Minibinder variants against a Bacteroidota 2OG-Fe(II) oxygenase

The target is a 2OG-Fe(II) oxygenase from Bacteroidota, possibly a single domain of it: MKCSEFINITPGQRFKIHRDGSYIRNEHEKKFYTFMVYLNDDFEGGETEFENLFTVAPKKGSAMVFYHPLRHEGKILISGKKYVLRTDVIYYNK

The starting binder is: MKKFKVGKVEITVDDEKDRLIIVWHNLEDRIIPLVINAPDEVLDEILKIARKLPNGEILVIIR

Predicted structure:
């Protein structure tokens, strides 16, 4: 199963508030964190907002790791194109 | 293979296997999002592999 995505977002697109999905592959590999990188920032809108916490402003090269149950949304892209790398983080116990 | 460090993050790029391995050290079960800024050189390598997905591979590991 591949858990890495190159995401291309165009104006008018958004991601409604949600939680990412978690799962356990085996006793040593668990996926409950997301790794995300802004690959560019020459666009308007498209912020990543964490409900009742803060909003991460897009900046080329900014990478974040966050807990899957944490509610968040991708704000609507107003202009330009938004490129993001998203992958699940493997929590390797021991 | 090329290796980089960005703070607590180790990044290994294997161009022959089109594989990027990111190891995040000492990330203690945090609920609050952590944000780091990758230098341009590192970002260029990430983008190179990302453009090859799904034929490339990116693994992010917490240790």
């Amino acid at each position: 199963m591949k858990c890495s995505e190159f995401i291309n977002i165009t104006p008018g697109q958004r991601f409604k508030i949600h939680r990412d999905g978690s799962y356990i592959r085996n006793e040593h590999e668990k996926k409950f964190y997301t790794f995300m990188v802004y690959l560019n920032d020459d666009f308007e809108g498209g912020e990543t907002e964490f409900e009742n916490l803060f909003t991460v402003a897009p900046k080329k090269g900014s990478a974040m790791v966050f807990y899957h149950p944490l509610r968040h949304e991708g704000k609507i892209l107003i202009s330009g194109k938004k490129y993001v790398l998203r992958t699940d983080v493997i929590y390797y116990n021991k | 293979m090329k290796k980089f460090k960005v703070g607590k993050v180790e990044i290994t790029v294997d161009d022959e296997k089109d594989r990027l391995i990111i190891v995040w050290h000492n990330l203690e079960d945090r609920i609050i999002p952590l944000v780091i800024n990758a230098p341009d050189e590192v970002l260029d390598e990430i983008l190179k592999i990302a453009r090859k997905l799904p034929n490339g591979e990116i693994l992010v590991i917490i240790r």

All structures, contacts and outcomes here are computed predictions, not measurements.

Step 1 is L34F/L43W/I58Y/V60W, and predicted binding is down. In the starting binder, Leu34, Ile58 and Val60 make backbone hydrogen bonds with target Val65, Ser4 and Ile90, respectively. Val60 also rests on target Phe35, Thr87 and Val89, and binder Leu43 meets target Lys60 and Gly61. The variant cannot be placed reliably. Four larger aromatic side chains may crowd the interface, but none can be blamed alone.

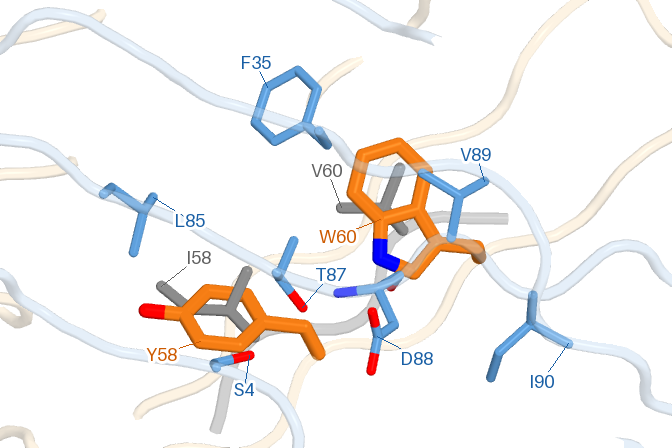
V60W and I58Y on the earlier pose near target Ser4, Phe35 and Val89, with old side chains gray, new ones orange and target residues blue. Dashes in these pictures mark polar contacts in a single prediction; only those that persist from model to model count as bonds in the text.

In step 2, the V35A form is predicted to grip the target less tightly. Binder Val35 only grazes target Ala63 and Met64, so its contacts do not explain why the variant lacks a dependable pose. It lies in a strand that pairs with the target, and alanine may support that strand less well than β-branched valine.

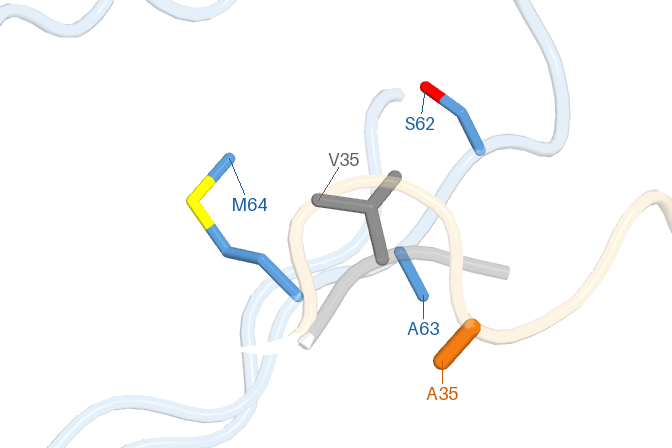
V35A beside target Ser62, Ala63 and Met64.

According to the prediction, I46V/I62M in step 3 makes the binder no better or worse at holding the target. Binder helix position 46 makes marginal contact either way. Met62 keeps the packing against target Tyr33 and Tyr91 and the backbone bond to Ile90, but loses Val89. The starting design remains the running best.

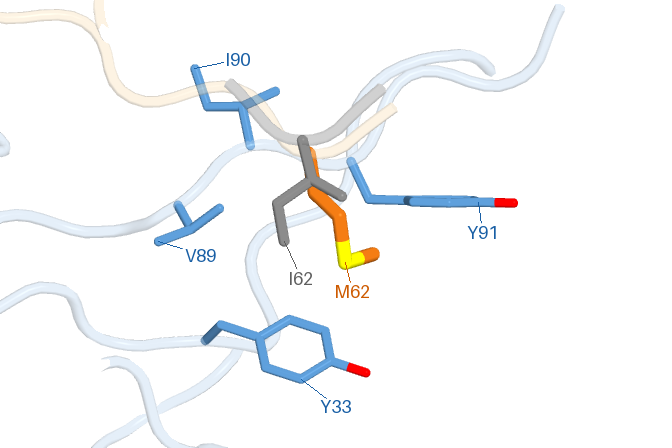
I62M among target Tyr33, Val89, Ile90 and Tyr91.

Versus the running best, step 4's L34Y/N55S variant is probably an equally good binder, and it is not kept. Binder position 34 bonds to target Val65 through its backbone, which tyrosine does too. In a binder loop, Ser55 gives up only a glancing contact with target Lys2.

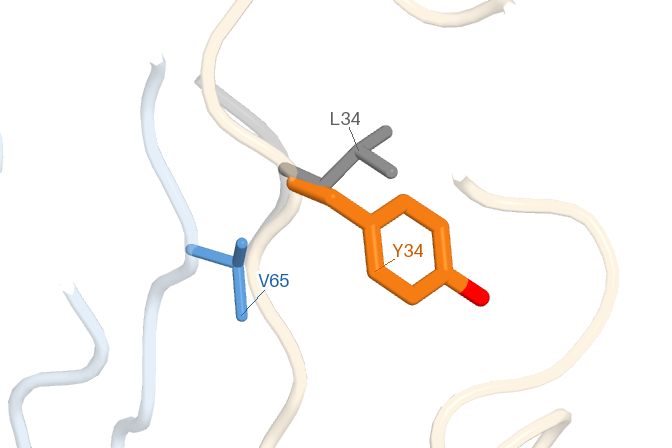
L34Y next to target Val65.

For P33I in step 5, the computed call is that binding is down. Binder Pro33 sits in a loop against a hydrophobic cluster of target Phe50, Phe54, Phe66 and Leu70. With isoleucine, no trustworthy arrangement emerges. Proline's compact ring may both fit the cluster and shape the backbone entering the next strand.

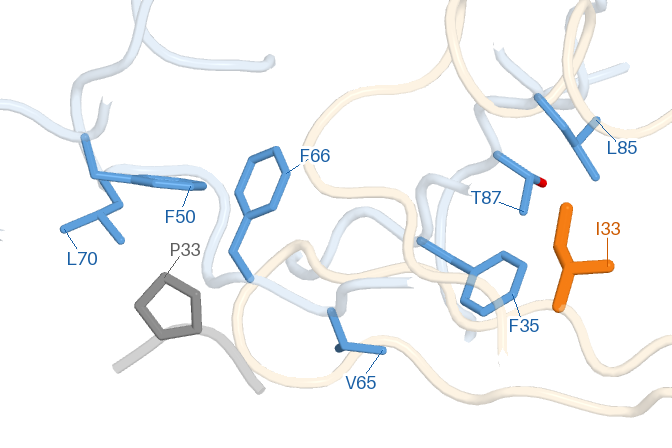
P33I overlaid on the earlier pose, near target Phe50, Phe66 and Leu70.

In step 6, the L43A form is expected to grip the target more tightly, and it becomes the running best. This binder helix position loses target Gly61 but still touches Lys60. Binder Asp44 gains a salt bridge with that lysine, while binder Ile36 and Ile46 now pack against target Ala63 and Leu39, respectively. The smaller side chain plausibly lets the helix settle closer.

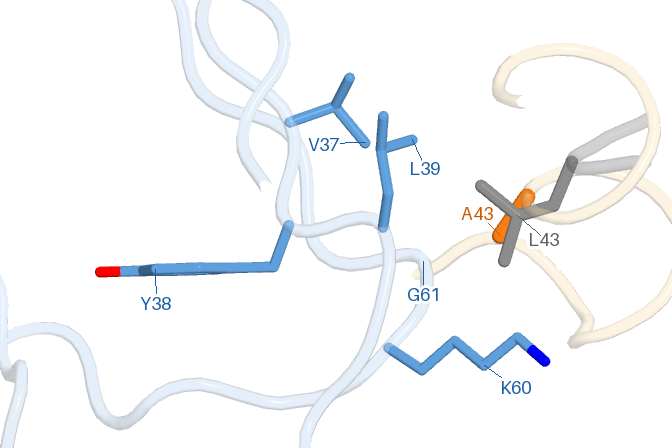
L43A near target Leu39, Lys60 and Gly61.

Step 7, I36L/A38R/A43S/I62L, is predicted to make the binder far worse at holding the target. Beforehand, binder Ile36 and Ala38 pair through their backbones with target Ala63 and Gly61. Binder Ala43 touches target Lys60, and binder Ile62 lies against target Tyr33, Val89 and Tyr91. The variant has no reliable pose. A charged arginine may suit this snug region poorly, though the four substitutions cannot be separated.

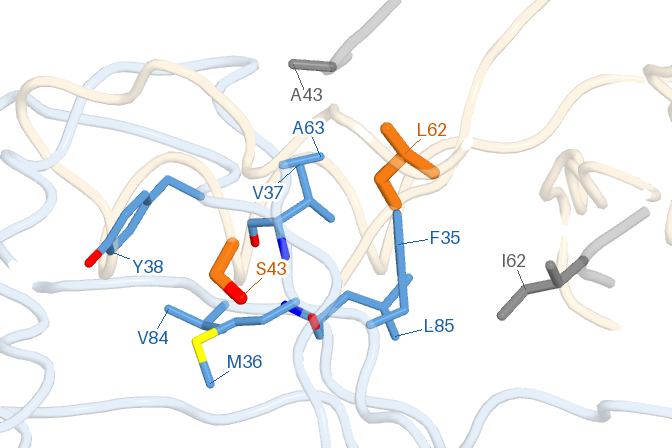
I62L and A43S overlaid on the earlier pose, with target Phe35, Val37, Ala63 and Leu85.

Against the running best, step 8's L27Y/A38F variant is probably the stronger binder, and both substitutions are carried forward. Binder Tyr27 keeps leucine's contact with target Val65 and adds Tyr33. Binder Phe38 retains the backbone bond to target Gly61 and reaches target Phe35 and Ala63. Both rings extend from loops and appear to cover more hydrophobic surface, so either could contribute.

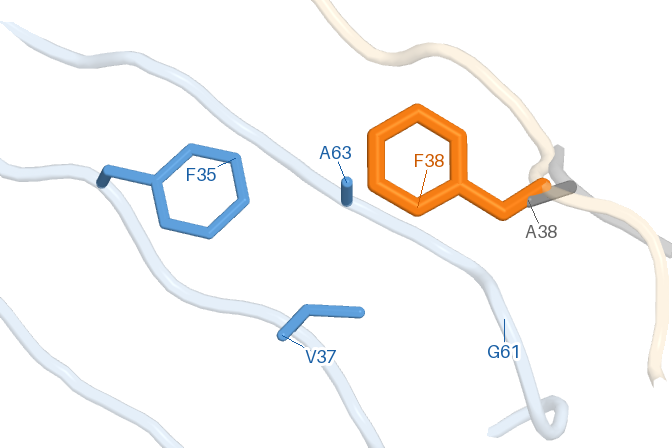
A38F among target Phe35, Val37, Gly61 and Ala63.

Step 9 is V35F/I61V, and predicted binding is flat. The binder's new Phe35 lies against target Phe54 and Met64, and its Val61 against target Tyr92, where the old residues made little contact. However, binder Tyr27 loses target Tyr33, and binder Pro33 loses target Phe50. Gains and losses may cancel, and the pair is not kept.

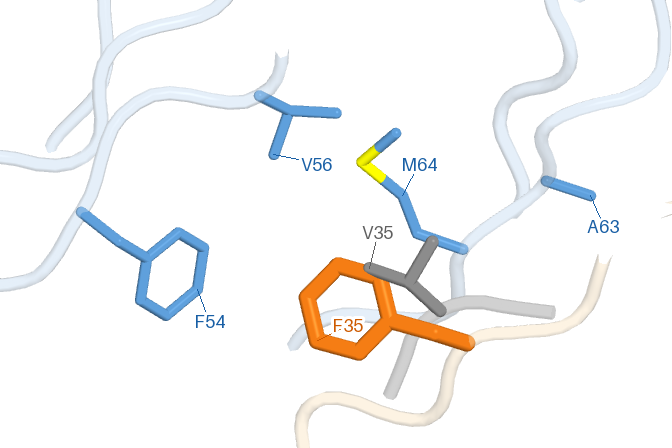
V35F beside target Phe54, Val56 and Met64.

In step 10, the L47D form is modelled as gripping the target about as tightly. Binder Leu47, on the helix, touches target Phe6 and Leu39, whereas aspartate keeps only Leu39. Tolerance of a charge suggests that this hydrophobic contact matters little. The running best is unchanged.

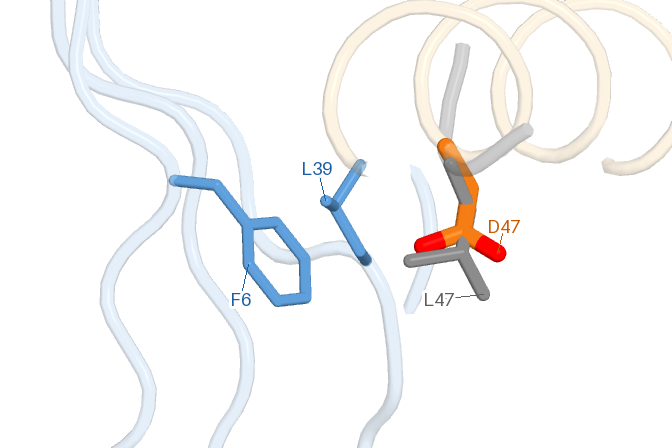
L47D with target Phe6 and Leu39.

The prediction for step 11 is that I36V leaves the binder no better or worse at holding the target. The backbone bond to target Ala63 survives, and valine, like isoleucine, is β-branched and suits a strand. The running best keeps Ile36.

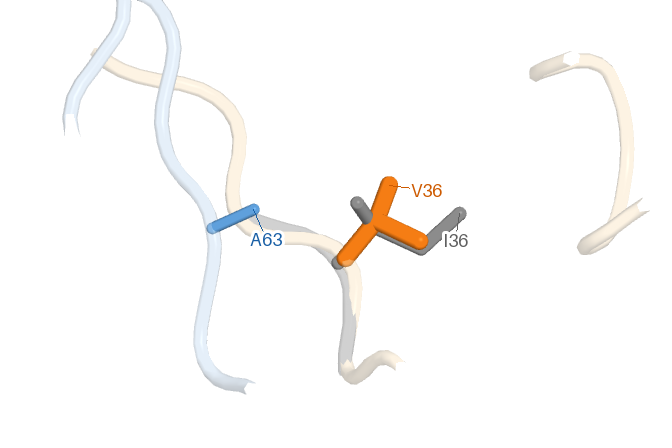
I36V next to target Ala63.

Versus the running best, step 12's F38H/I62L variant is probably a much weaker binder. Binder His38 still touches target Gly61 but loses the backbone bond to it, along with the packing against Phe35 and Ala63. Binder Leu62 keeps target Tyr33 but loses Val89, Tyr91 and the backbone bond to Ile90. Both sites loosen, so this step alone cannot apportion the damage.

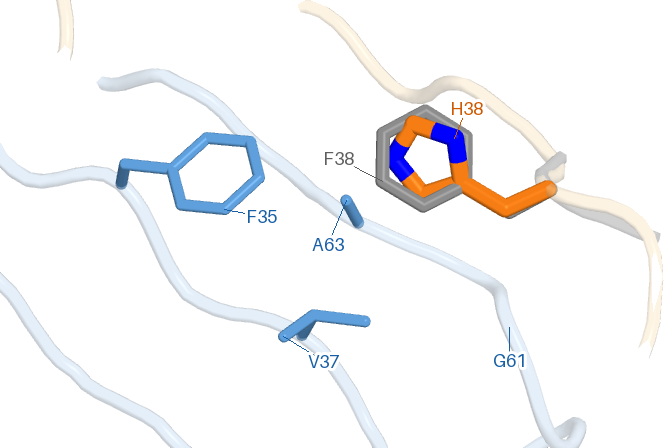
F38H with target Phe35, Val37, Gly61 and Ala63.

For F38H alone, in step 13, predicted binding is sharply down. Binder His38 keeps the backbone pairing with target Gly61 and even adds a hydrogen bond to that residue's backbone, yet it no longer meets target Phe35 or Ala63. This substitution is enough for a large loss, which suggests that a smaller, polar ring cannot replace phenylalanine's nonpolar packing.

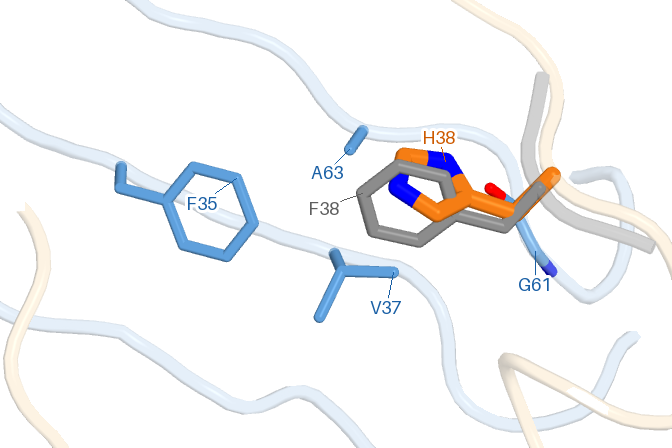
F38H as a single substitution, near target Phe35, Gly61 and Ala63.

In step 14, the Y27M/P33L/F38H/V60T form is predicted to grip far less tightly, and its placement is too uncertain to show contacts. It includes the unfavorable His38, removes the binder's Tyr27 and Pro33 rings, and introduces a hydroxyl where binder Val60 meets target Phe35, Thr87 and Val89. His38 could account for the drop, so little can be concluded about the others.

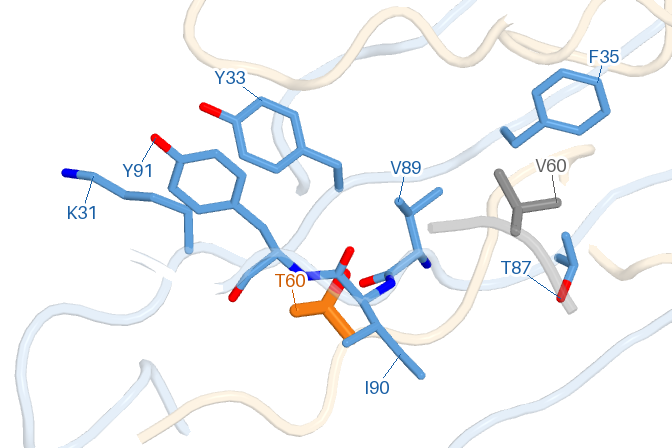
V60T overlaid on the earlier pose, near target Phe35, Thr87, Val89 and Ile90.

According to the prediction, Y27F in step 15 makes the binder better at holding the target, and it is carried forward. The ring still lies against target Tyr33 and Val65. Binder Arg30 and Gly56 gain backbone hydrogen bonds to target Tyr33 and Lys2, and binder Ile32 trades target Phe54 for Leu53. Removing the hydroxyl may let the loop seat differently, although the ring's own contacts do not explain the gain.

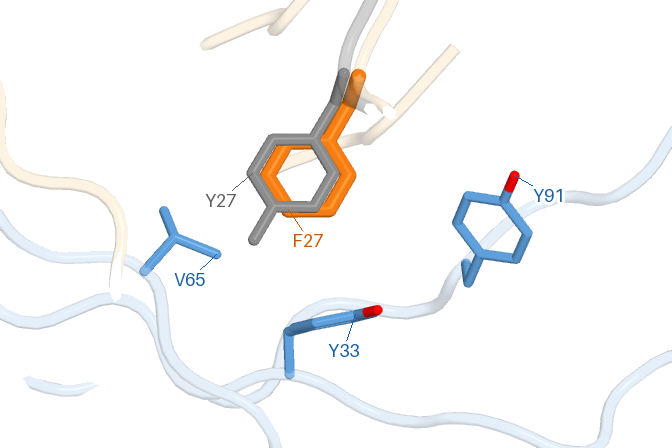
Y27F among target Tyr33, Val65 and Tyr91.

Versus the running best, step 16's W24I/F27Y/I31G/L47S variant is probably the stronger binder, and it is kept. Binder Ile24 gives up most of tryptophan's contact with target Phe35 and Val65. Binder Gly31 loses target Tyr67, and binder Ser47 loses target Phe6 while keeping Leu39. In return, binder Tyr27 hydrogen-bonds to the backbone of target Val65, and binder Leu34 packs against that valine. Binder Asp29 takes over the bond to target Tyr33 from Arg30, which now lies against target Tyr67. Since phenylalanine outranks tyrosine when position 27 alone changes, the hydroxyl may be useful only in a rearranged loop, perhaps one that glycine permits. No single substitution can take the credit.

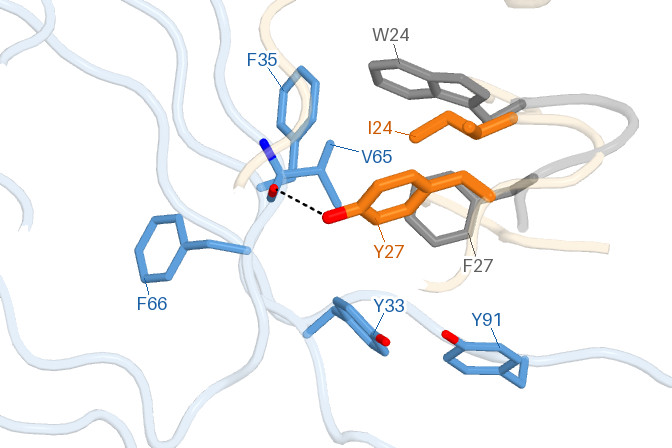
F27Y and W24I near target Tyr33, Phe35 and Val65.

The best design overall is the step 16 variant, which carries W24I/L27Y/I31G/A38F/L43A/L47S relative to the start. It is predicted to bind far better than the starting design, with a confidently modelled interface.

Its sequence is: MKKFKVGKVEITVDDEKDRLIIVIHNYEDRGIPLVINFPDEVADEISKIARKLPNGEILVIIR

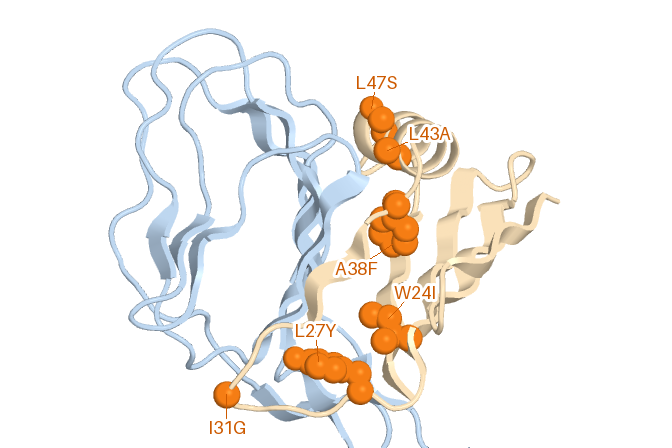
The whole final complex, with the target pale blue, the binder pale orange and side chains that differ from the start as orange spheres.

The predictions favor a binder that pairs backbone to backbone with two stretches of this target. Binder positions 34, 36 and 38 bond to target Val65, Ala63 and Gly61, and binder positions 60 and 62 bond to target Ile90, with 62 also reaching Tyr92. Hydrophobic side chains surround that framework. The clearest preferences on the binder are phenylalanine at 38 against target Phe35 and Ala63, proline at 33 in the target's phenylalanine cluster, and a small alanine at 43, beside the salt bridge from Asp44 to target Lys60. The better designs also hold an aromatic ring at 27 against target Tyr33 and Val65, with the value of its hydroxyl apparently depending on context. They retain binder Val60 and Ile62, though neither is tested alone.

Binder positions 34, 36 and 47 appear more forgiving, and 47 accepts polar residues. The predictions disfavor histidine at 38, isoleucine at 33 and alanine at 35. Leucine at 62 and the addition of several bulky aromatics at once also merit caution, on the weaker evidence of combined substitutions.